# Side-chain replacements in a minibinder against a leucine-binding protein domain

The starting design was a 69-residue minibinder with two helices and three strands, modelled against a leucine-binding protein domain-containing protein from Pseudomonadota.

Target sequence: MPIASLTTSEADIQAMGVTAAVGHITSATYFQSQESPQNRACLERYRRKVGGDVVTNMCWEAAYFQLHIVAQALRRCGTDKPDILRPAILGSEFDAPQGRVRIDPVNAHTHVWPKIGRVAQNGQFDILLASQTAIAPEPYLVSHYPDELETPMAGWH

Starting design: GKTFMERLLELAEADDEDEVDDLIFDFIEEEEKESGDGPDVFVVESDNGTLIIEAASSDSDRMIFQPSN

The binder's first helix lay against target V70, L74 and R75. Its second helix set I24, F25 and I28 around target Y64, with salt bridges to target R45 and K49 alongside. The strands covered target Q66 and V70 and reached P82 and A108, while the loop before the third strand hydrogen-bonded to target H109 and T110.

All structures and changes in binding described here came from computation, not measurement. Each mutant was made from the running best, initially the starting design, and compared with it. Replacements always refer to binder positions.

## The strands and their connecting loops

In A55V+F65H, the original alanine rested on target A63 and the phenylalanine on target P82 and R86. The mutant was predicted to bind about as tightly as the starting design and was not kept. The binder shifted, leaving V55 grazing target Q66 and H65 without a steady partner. New packing of binder L11 on target L67 may have offset the losses.

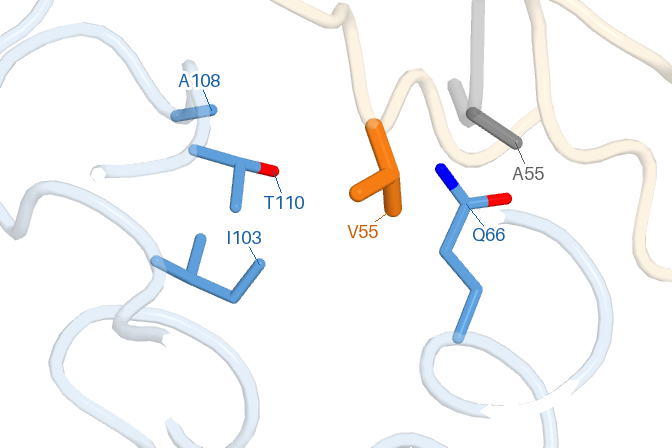
A55V near target Q66, I103, A108 and T110, with the old binder laid onto the new pose (old side chain gray, new orange, target residues blue). The close-ups each come from a single predicted structure, whose polar contacts are dashed; some don't hold up in repeat predictions, and the text doesn't count them.

G49I+M63H replaced a glycine that skimmed target P82 and a methionine lying against target Q66, V70, I89 and I103. Predicted binding was essentially unchanged, so the starting design stayed. In a shifted pose, H63 made no lasting contact, whereas I49 met target P82 and L85, possibly exchanging one hydrophobic patch for another.

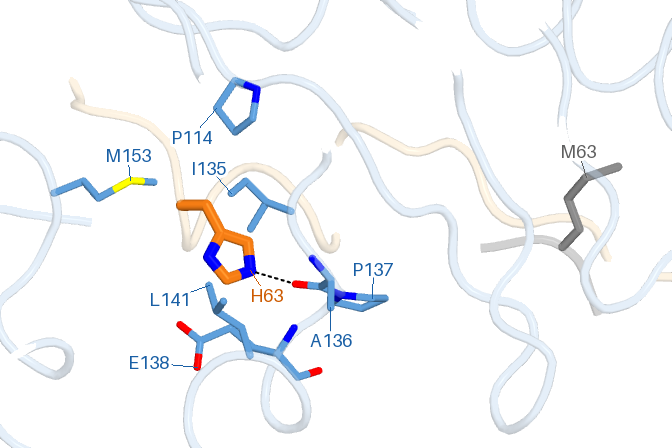
M63H near target P114, P137, E138 and L141, with the old binder overlaid on the new pose.

Before S46N+N48D, the serine brushed target D80, and the asparagine hydrogen-bonded to it while touching K81 and P82. This mutant was expected to be neither a stronger nor a weaker binder and was set aside. Neither new residue engaged the target. An aspartate might be repelled by target D80, but the binder settled differently, bringing its E45 against target P82.

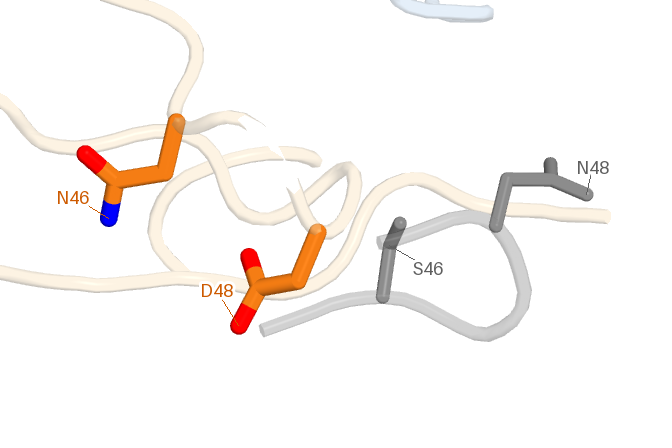
S46N and N48D, with the old binder superimposed on the new pose and no target residue close enough to draw.

D61P+F65L removed an aspartate hydrogen-bonded to target H109 and T110, and the phenylalanine on target P82 and R86. The pair made little difference to predicted binding and was not carried forward. P61 lay against target A62 and made backbone hydrogen bonds with T110, while L65 touched target P82, L85 and R86. Both residues appeared to fit, without a net benefit in this design.

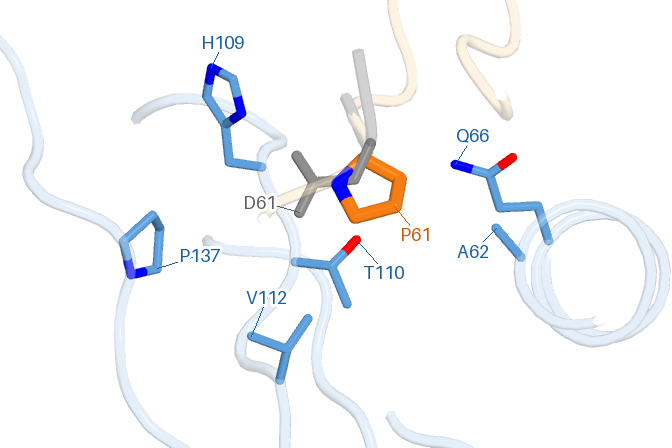
D61P beside target A62, Q66, H109 and T110.

S46R+F65Y altered the serine near target D80 and the same phenylalanine on target P82 and R86. With binding predicted to be similar, the starting design remained the running best. The pose moved, R46 found no steady partner, and Y65 lay on target T110. A new salt bridge from binder E45 to target R86 may have compensated for lost packing.

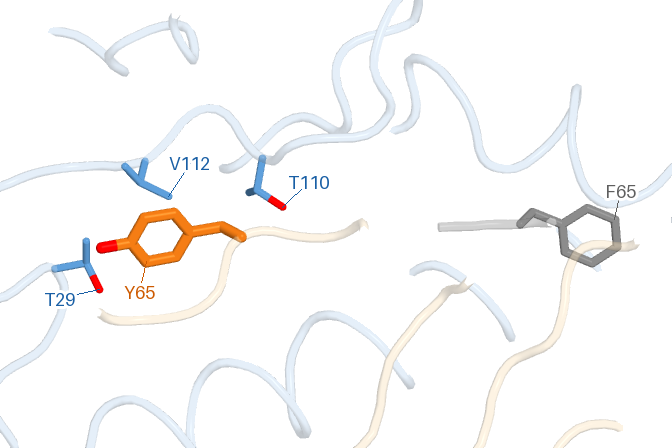
F65Y near target T29, T110 and V112, with the old binder laid onto the new pose.

A55S+M63I changed the alanine on target A63 and the methionine that spanned target Q66, V70, I89 and I103. The mutant was predicted to bind more tightly and became the running best. I63 reached target I69 in place of V70 and lost the methionine's backbone bond to target A108, while S55 only brushed target C59, A62 and Q66. The binder's first helix also repacked. A branched hydrophobic side chain plausibly suited the isoleucine-rich patch, although neither replacement was tested alone.

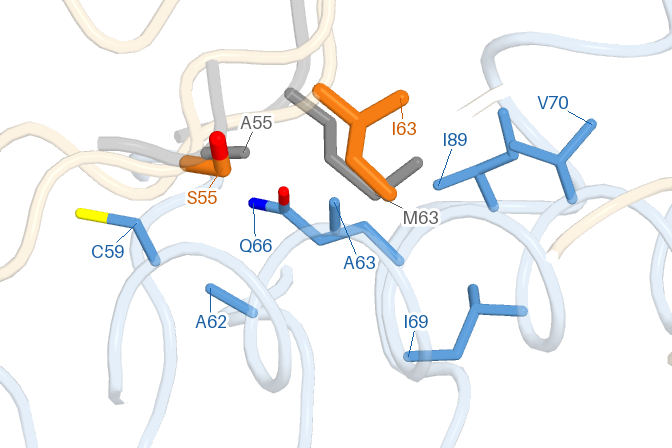
A55S and M63I among target C59, A63, Q66, I69 and I89.

D26E+I63V lengthened the aspartate paired with target K49 and shortened the isoleucine on target Q66, I69, I89 and I103. No appreciable change in binding was predicted, and the running best stood. E26 preserved the salt bridge, and V63 retained target Q66 and I89 but not I69 or I103. Conserving charge and hydrophobic character was apparently sufficient.

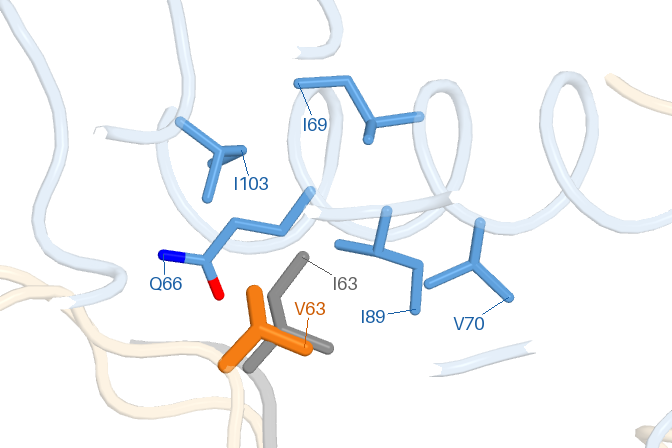
I63V facing target Q66, I69, V70, I89 and I103.

In D61P+Q66E, the aspartate had a backbone hydrogen bond to target T110, whereas binder Q66 had no steady contact. This mutant was expected to be a stronger binder, and both replacements were carried forward. P61 nestled against target A62, F65 and T110 with backbone bonds to T110, while E66 remained unengaged. Proline may have stiffened the loop while supplying a nonpolar surface. However, it had brought no gain alongside F65L in the starting design, so the background or Q66E may have mattered.

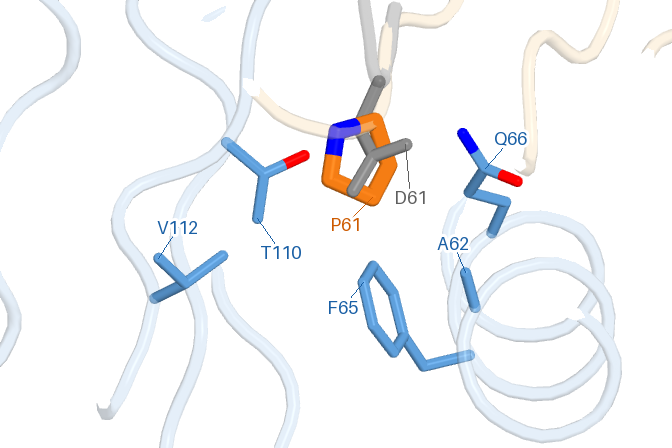
D61P with target A62, F65, Q66, T110 and V112.

## The helices and the approach to the third strand

A12Y+I64M enlarged an alanine lying against target A71 and R75 and exchanged an isoleucine with no stable target contact. The mutant was predicted to bind more weakly and was dropped. Y12 added target Q72 to the alanine's partners, and M64 stayed unengaged, but binder L9 and D15 lost their packing on target G78 and R75, respectively. The bulky ring may have disturbed the seating of the first helix.

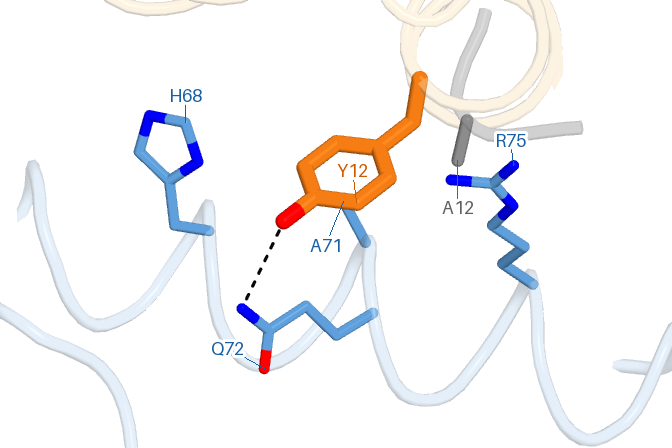
A12Y against target H68, A71, Q72 and R75.

D59T+R62I replaced an aspartate touching target L141 and an arginine that lay on target A108 and H109, its backbone bonded to Q66. A weaker binder was expected, and the running best was retained. I62 kept the arginine's contacts, T59 merely grazed target V112, and the first helix rearranged its packing. Loss of either charge could have mattered, but the contacts offered no clear explanation.

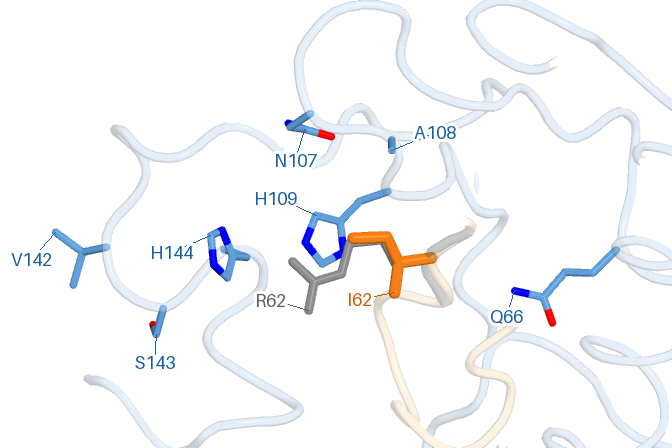
R62I near target Q66, N107, A108 and H109.

D21M+P61S involved the aspartate that formed a salt bridge with target R45 and hydrogen bonds with Y64 and H68, and the proline on target A62, F65 and T110. Predicted to bind more weakly, this mutant was discarded. M21 touched target C42, R45 and Y64 without any of the polar bonds. S61 hydrogen-bonded to target T110 but lacked the ring's packing. Either loss could account for the result.

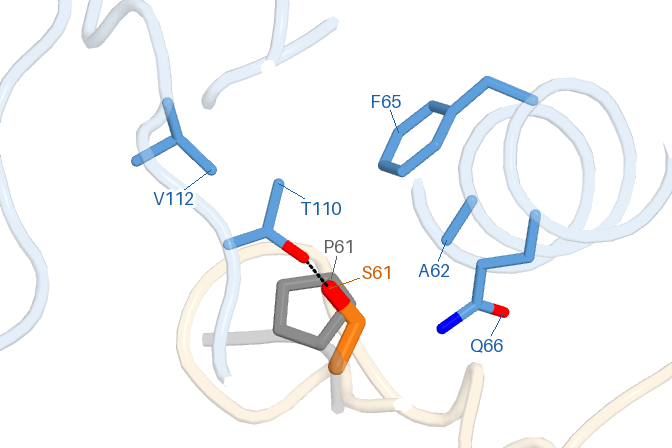
P61S beside target A62, F65 and T110.

## The edges of the sheet and neighbouring loops

In P39L+F65L, the proline had no steady partner, and the phenylalanine lay on target D80, P82 and L85 with a backbone bond to R86. The mutant was predicted to bind more tightly and took over as the running best. L39 reached target C59 and W60, while L65 packed against target P82, L85 and R86 and kept the backbone bond. The added hydrophobic contact at position 39 was a plausible cause, since F65L had earlier been part of a neutral pair, but the two effects were not separated.

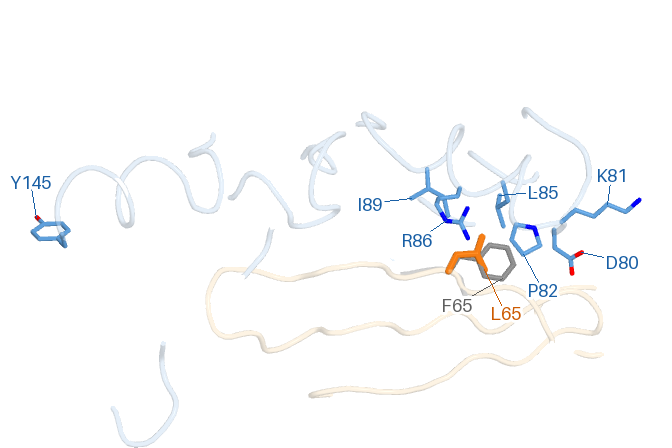
F65L among target D80, P82, L85 and R86.

A56L+R62A changed an alanine at the fringe of target C59 and the arginine on target A108 and H109. The result was expected to be a much weaker binder and was not kept. L56 still scarcely reached target C59. Binder A62 held target H109 and its backbone bond to Q66 but lost A108, and binder F4 and M5 lost packing too. Both mutants lacking R62 fared worse, suggesting a role for arginine, although each carried another replacement.

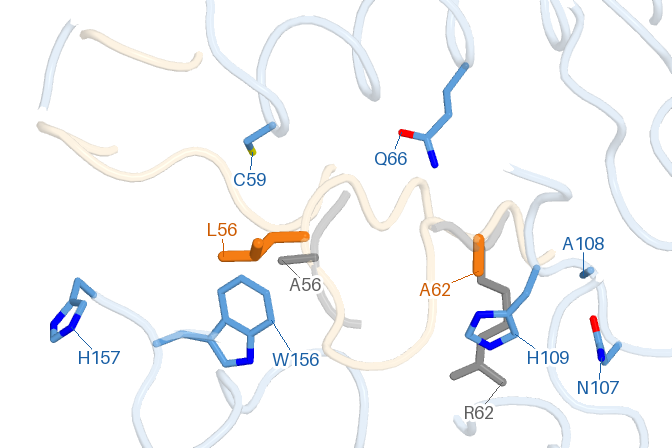
A56L and R62A with target C59, Q66, A108 and H109.

Before V44L+S60L, the valine made no lasting contact, while the serine hydrogen-bonded to target H109 and T110 and touched V112. This mutant was predicted to bind more weakly, leaving the running best in place. L44 gained target L67, and L60 lay against target H109 and P137 but lost the bond to the T110 backbone. The extra nonpolar contact perhaps could not make up for the serine hydroxyl.

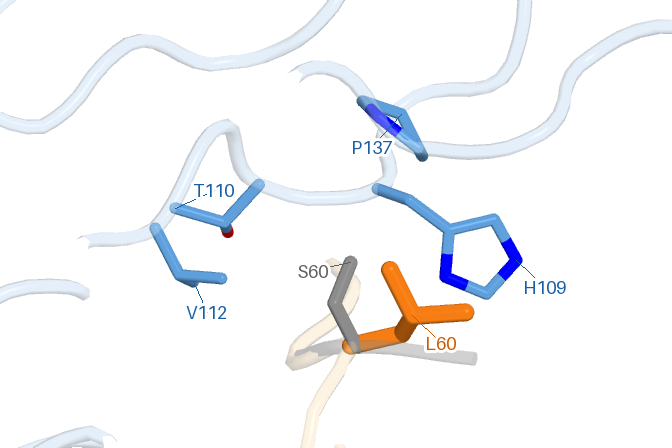
S60L next to target H109, T110, V112 and P137.

## The hydrophobic centre and its rim

F42D+P61E introduced acidic residues in place of the phenylalanine on target A63 and L67 and the proline on target A62, F65 and T110. The mutant was predicted to bind far more weakly and was rejected. The binder shifted, with D42 only skimming target Q66 and E61 disengaged. Burying carboxylates against these largely nonpolar surfaces was probably too costly.

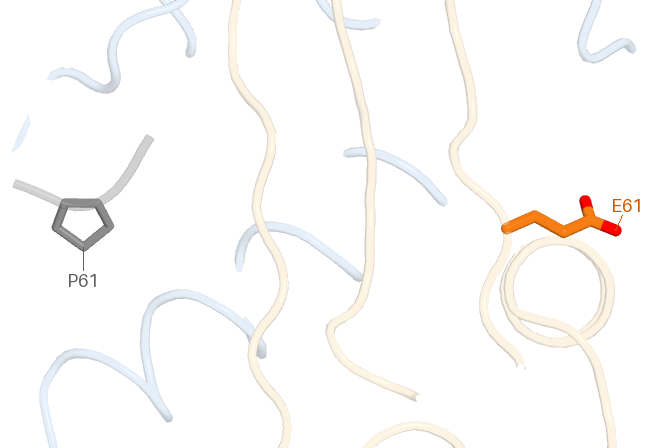
P61E, with the old binder overlaid on the new pose and no target residue near enough to draw.

L51K+P67A exchanged the leucine resting on target V70 and a proline in glancing contact with target P82 and R86. A much weaker binder was expected, so neither replacement was retained. Neither new residue held a target contact, and binder F4 and M5 lost their packing. Lysine's charge likely suited the valine surface poorly, though removing the proline may also have loosened the third strand.

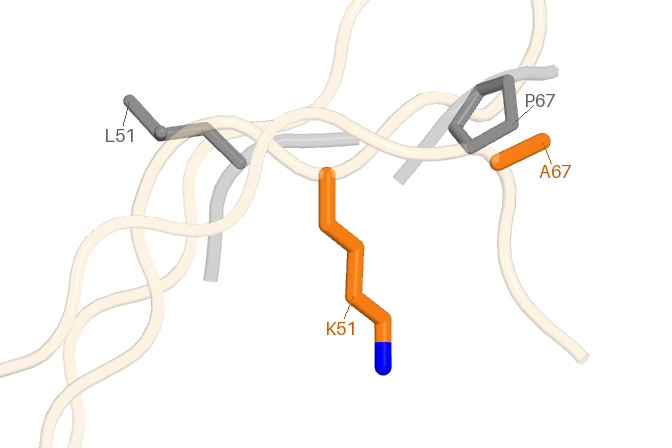
L51K and P67A, with no target residue close enough to be shown.

V44I+I63L altered the unengaged valine and the isoleucine then touching target Q66, I89 and I103. Predicted binding stayed about level, and the running best was unchanged. I44 brushed target L67, while L63 traded target Q66 for V70 and kept I89 and I103. As with valine earlier, position 63 seemed to tolerate another branched aliphatic residue.

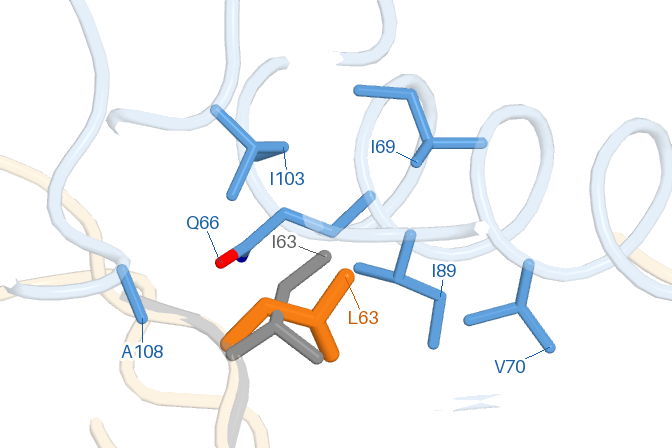
I63L surrounded by target Q66, V70, I89, I103 and A108.

In L9M+E54G, the leucine had lain on target L74 and G78, and the glutamate had just reached target Q66. This mutant was predicted to bind much more weakly and was set aside. M9 kept only target L74, G54 made a backbone bond to target Q66, and binder L39 lost target C59 and W60. The local contacts hardly explained so large an effect, although glycine may have destabilised the second strand.

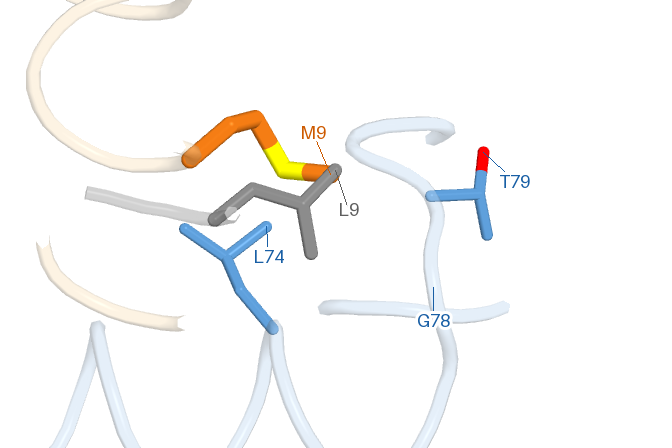
L9M beside target L74, G78 and T79.

L9K+S55V replaced the same leucine on target L74 and G78, and a serine that touched target C59 and hydrogen-bonded to the A63 backbone. The mutant was expected to bind about equally well and was not adopted. K9 retained the leucine's partners and added target T79, while V55 lay against target C59, A62 and A63. Lysine's aliphatic stem probably stood in for leucine, and valine's packing may have balanced the lost hydrogen bond.

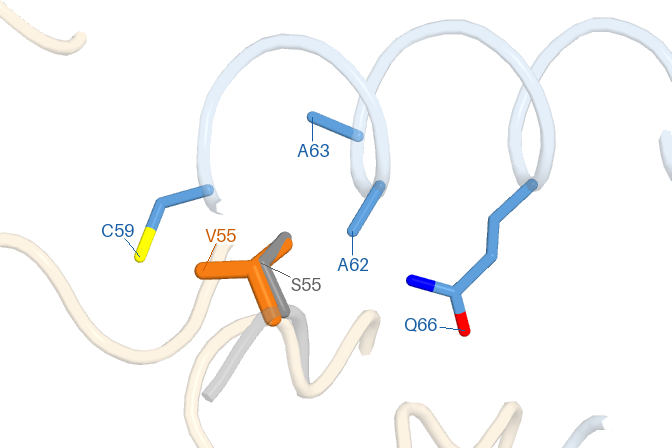
S55V with target C59, A62, A63 and Q66.

## The interface as a whole

The best design overall carried P39L+A55S+D61P+M63I+F65L+Q66E. It was predicted to bind far more tightly than the starting design, and its interface was modelled with confidence.

Final design: GKTFMERLLELAEADDEDEVDDLIFDFIEEEEKESGDGLDVFVVESDNGTLIIESASSDSPRIILEPSN

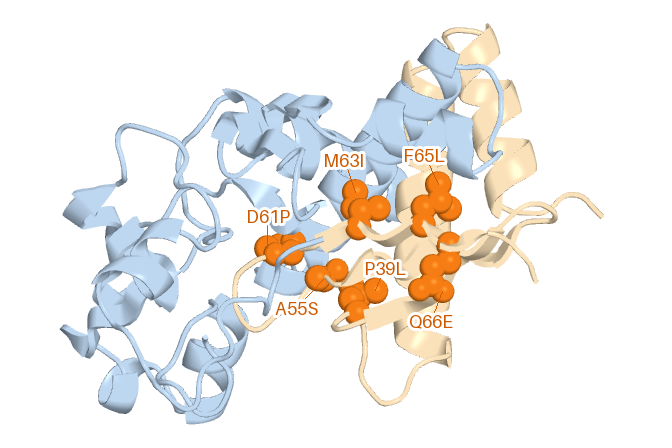
The final complex, with the target pale blue, the binder pale orange and side chains that differ from the start as orange spheres.

The predictions favored a broad hydrophobic face against the target helix running from C59 to R75. Binder F4, M5, L8, I24, F25, F27, I28 and I53 supplied much of it, though they were never varied, and F42 and L51 continued it across the sheet. The favored design also had leucine at binder position 39 for target C59 and W60, a branched aliphatic residue at 63 for target I89 and I103, and leucine at 65 for target P82 and L85.

Around that face, the predictions favored aspartate at binder position 21 for target R45, Y64 and H68, and accepted either acidic residue at 26 for target K49. Along target A108 to T110, they preferred the binder's S60, P61 and R62, which offered a hydroxyl, a rigid ring and a long basic side chain. Binder position 55 accepted serine or valine.

Because replacements came in pairs, the features to avoid remained inferences. Weaker predicted binding accompanied charge at binder positions 42 and 51, bulk at 12, 56 and 60, glycine at 54, and removal of D21, P61 or R62. Lysine was tolerated at position 9 on the rim, but in the centre the predictions favored nonpolar side chains, with the surrounding hydrogen bonds and salt bridges left intact.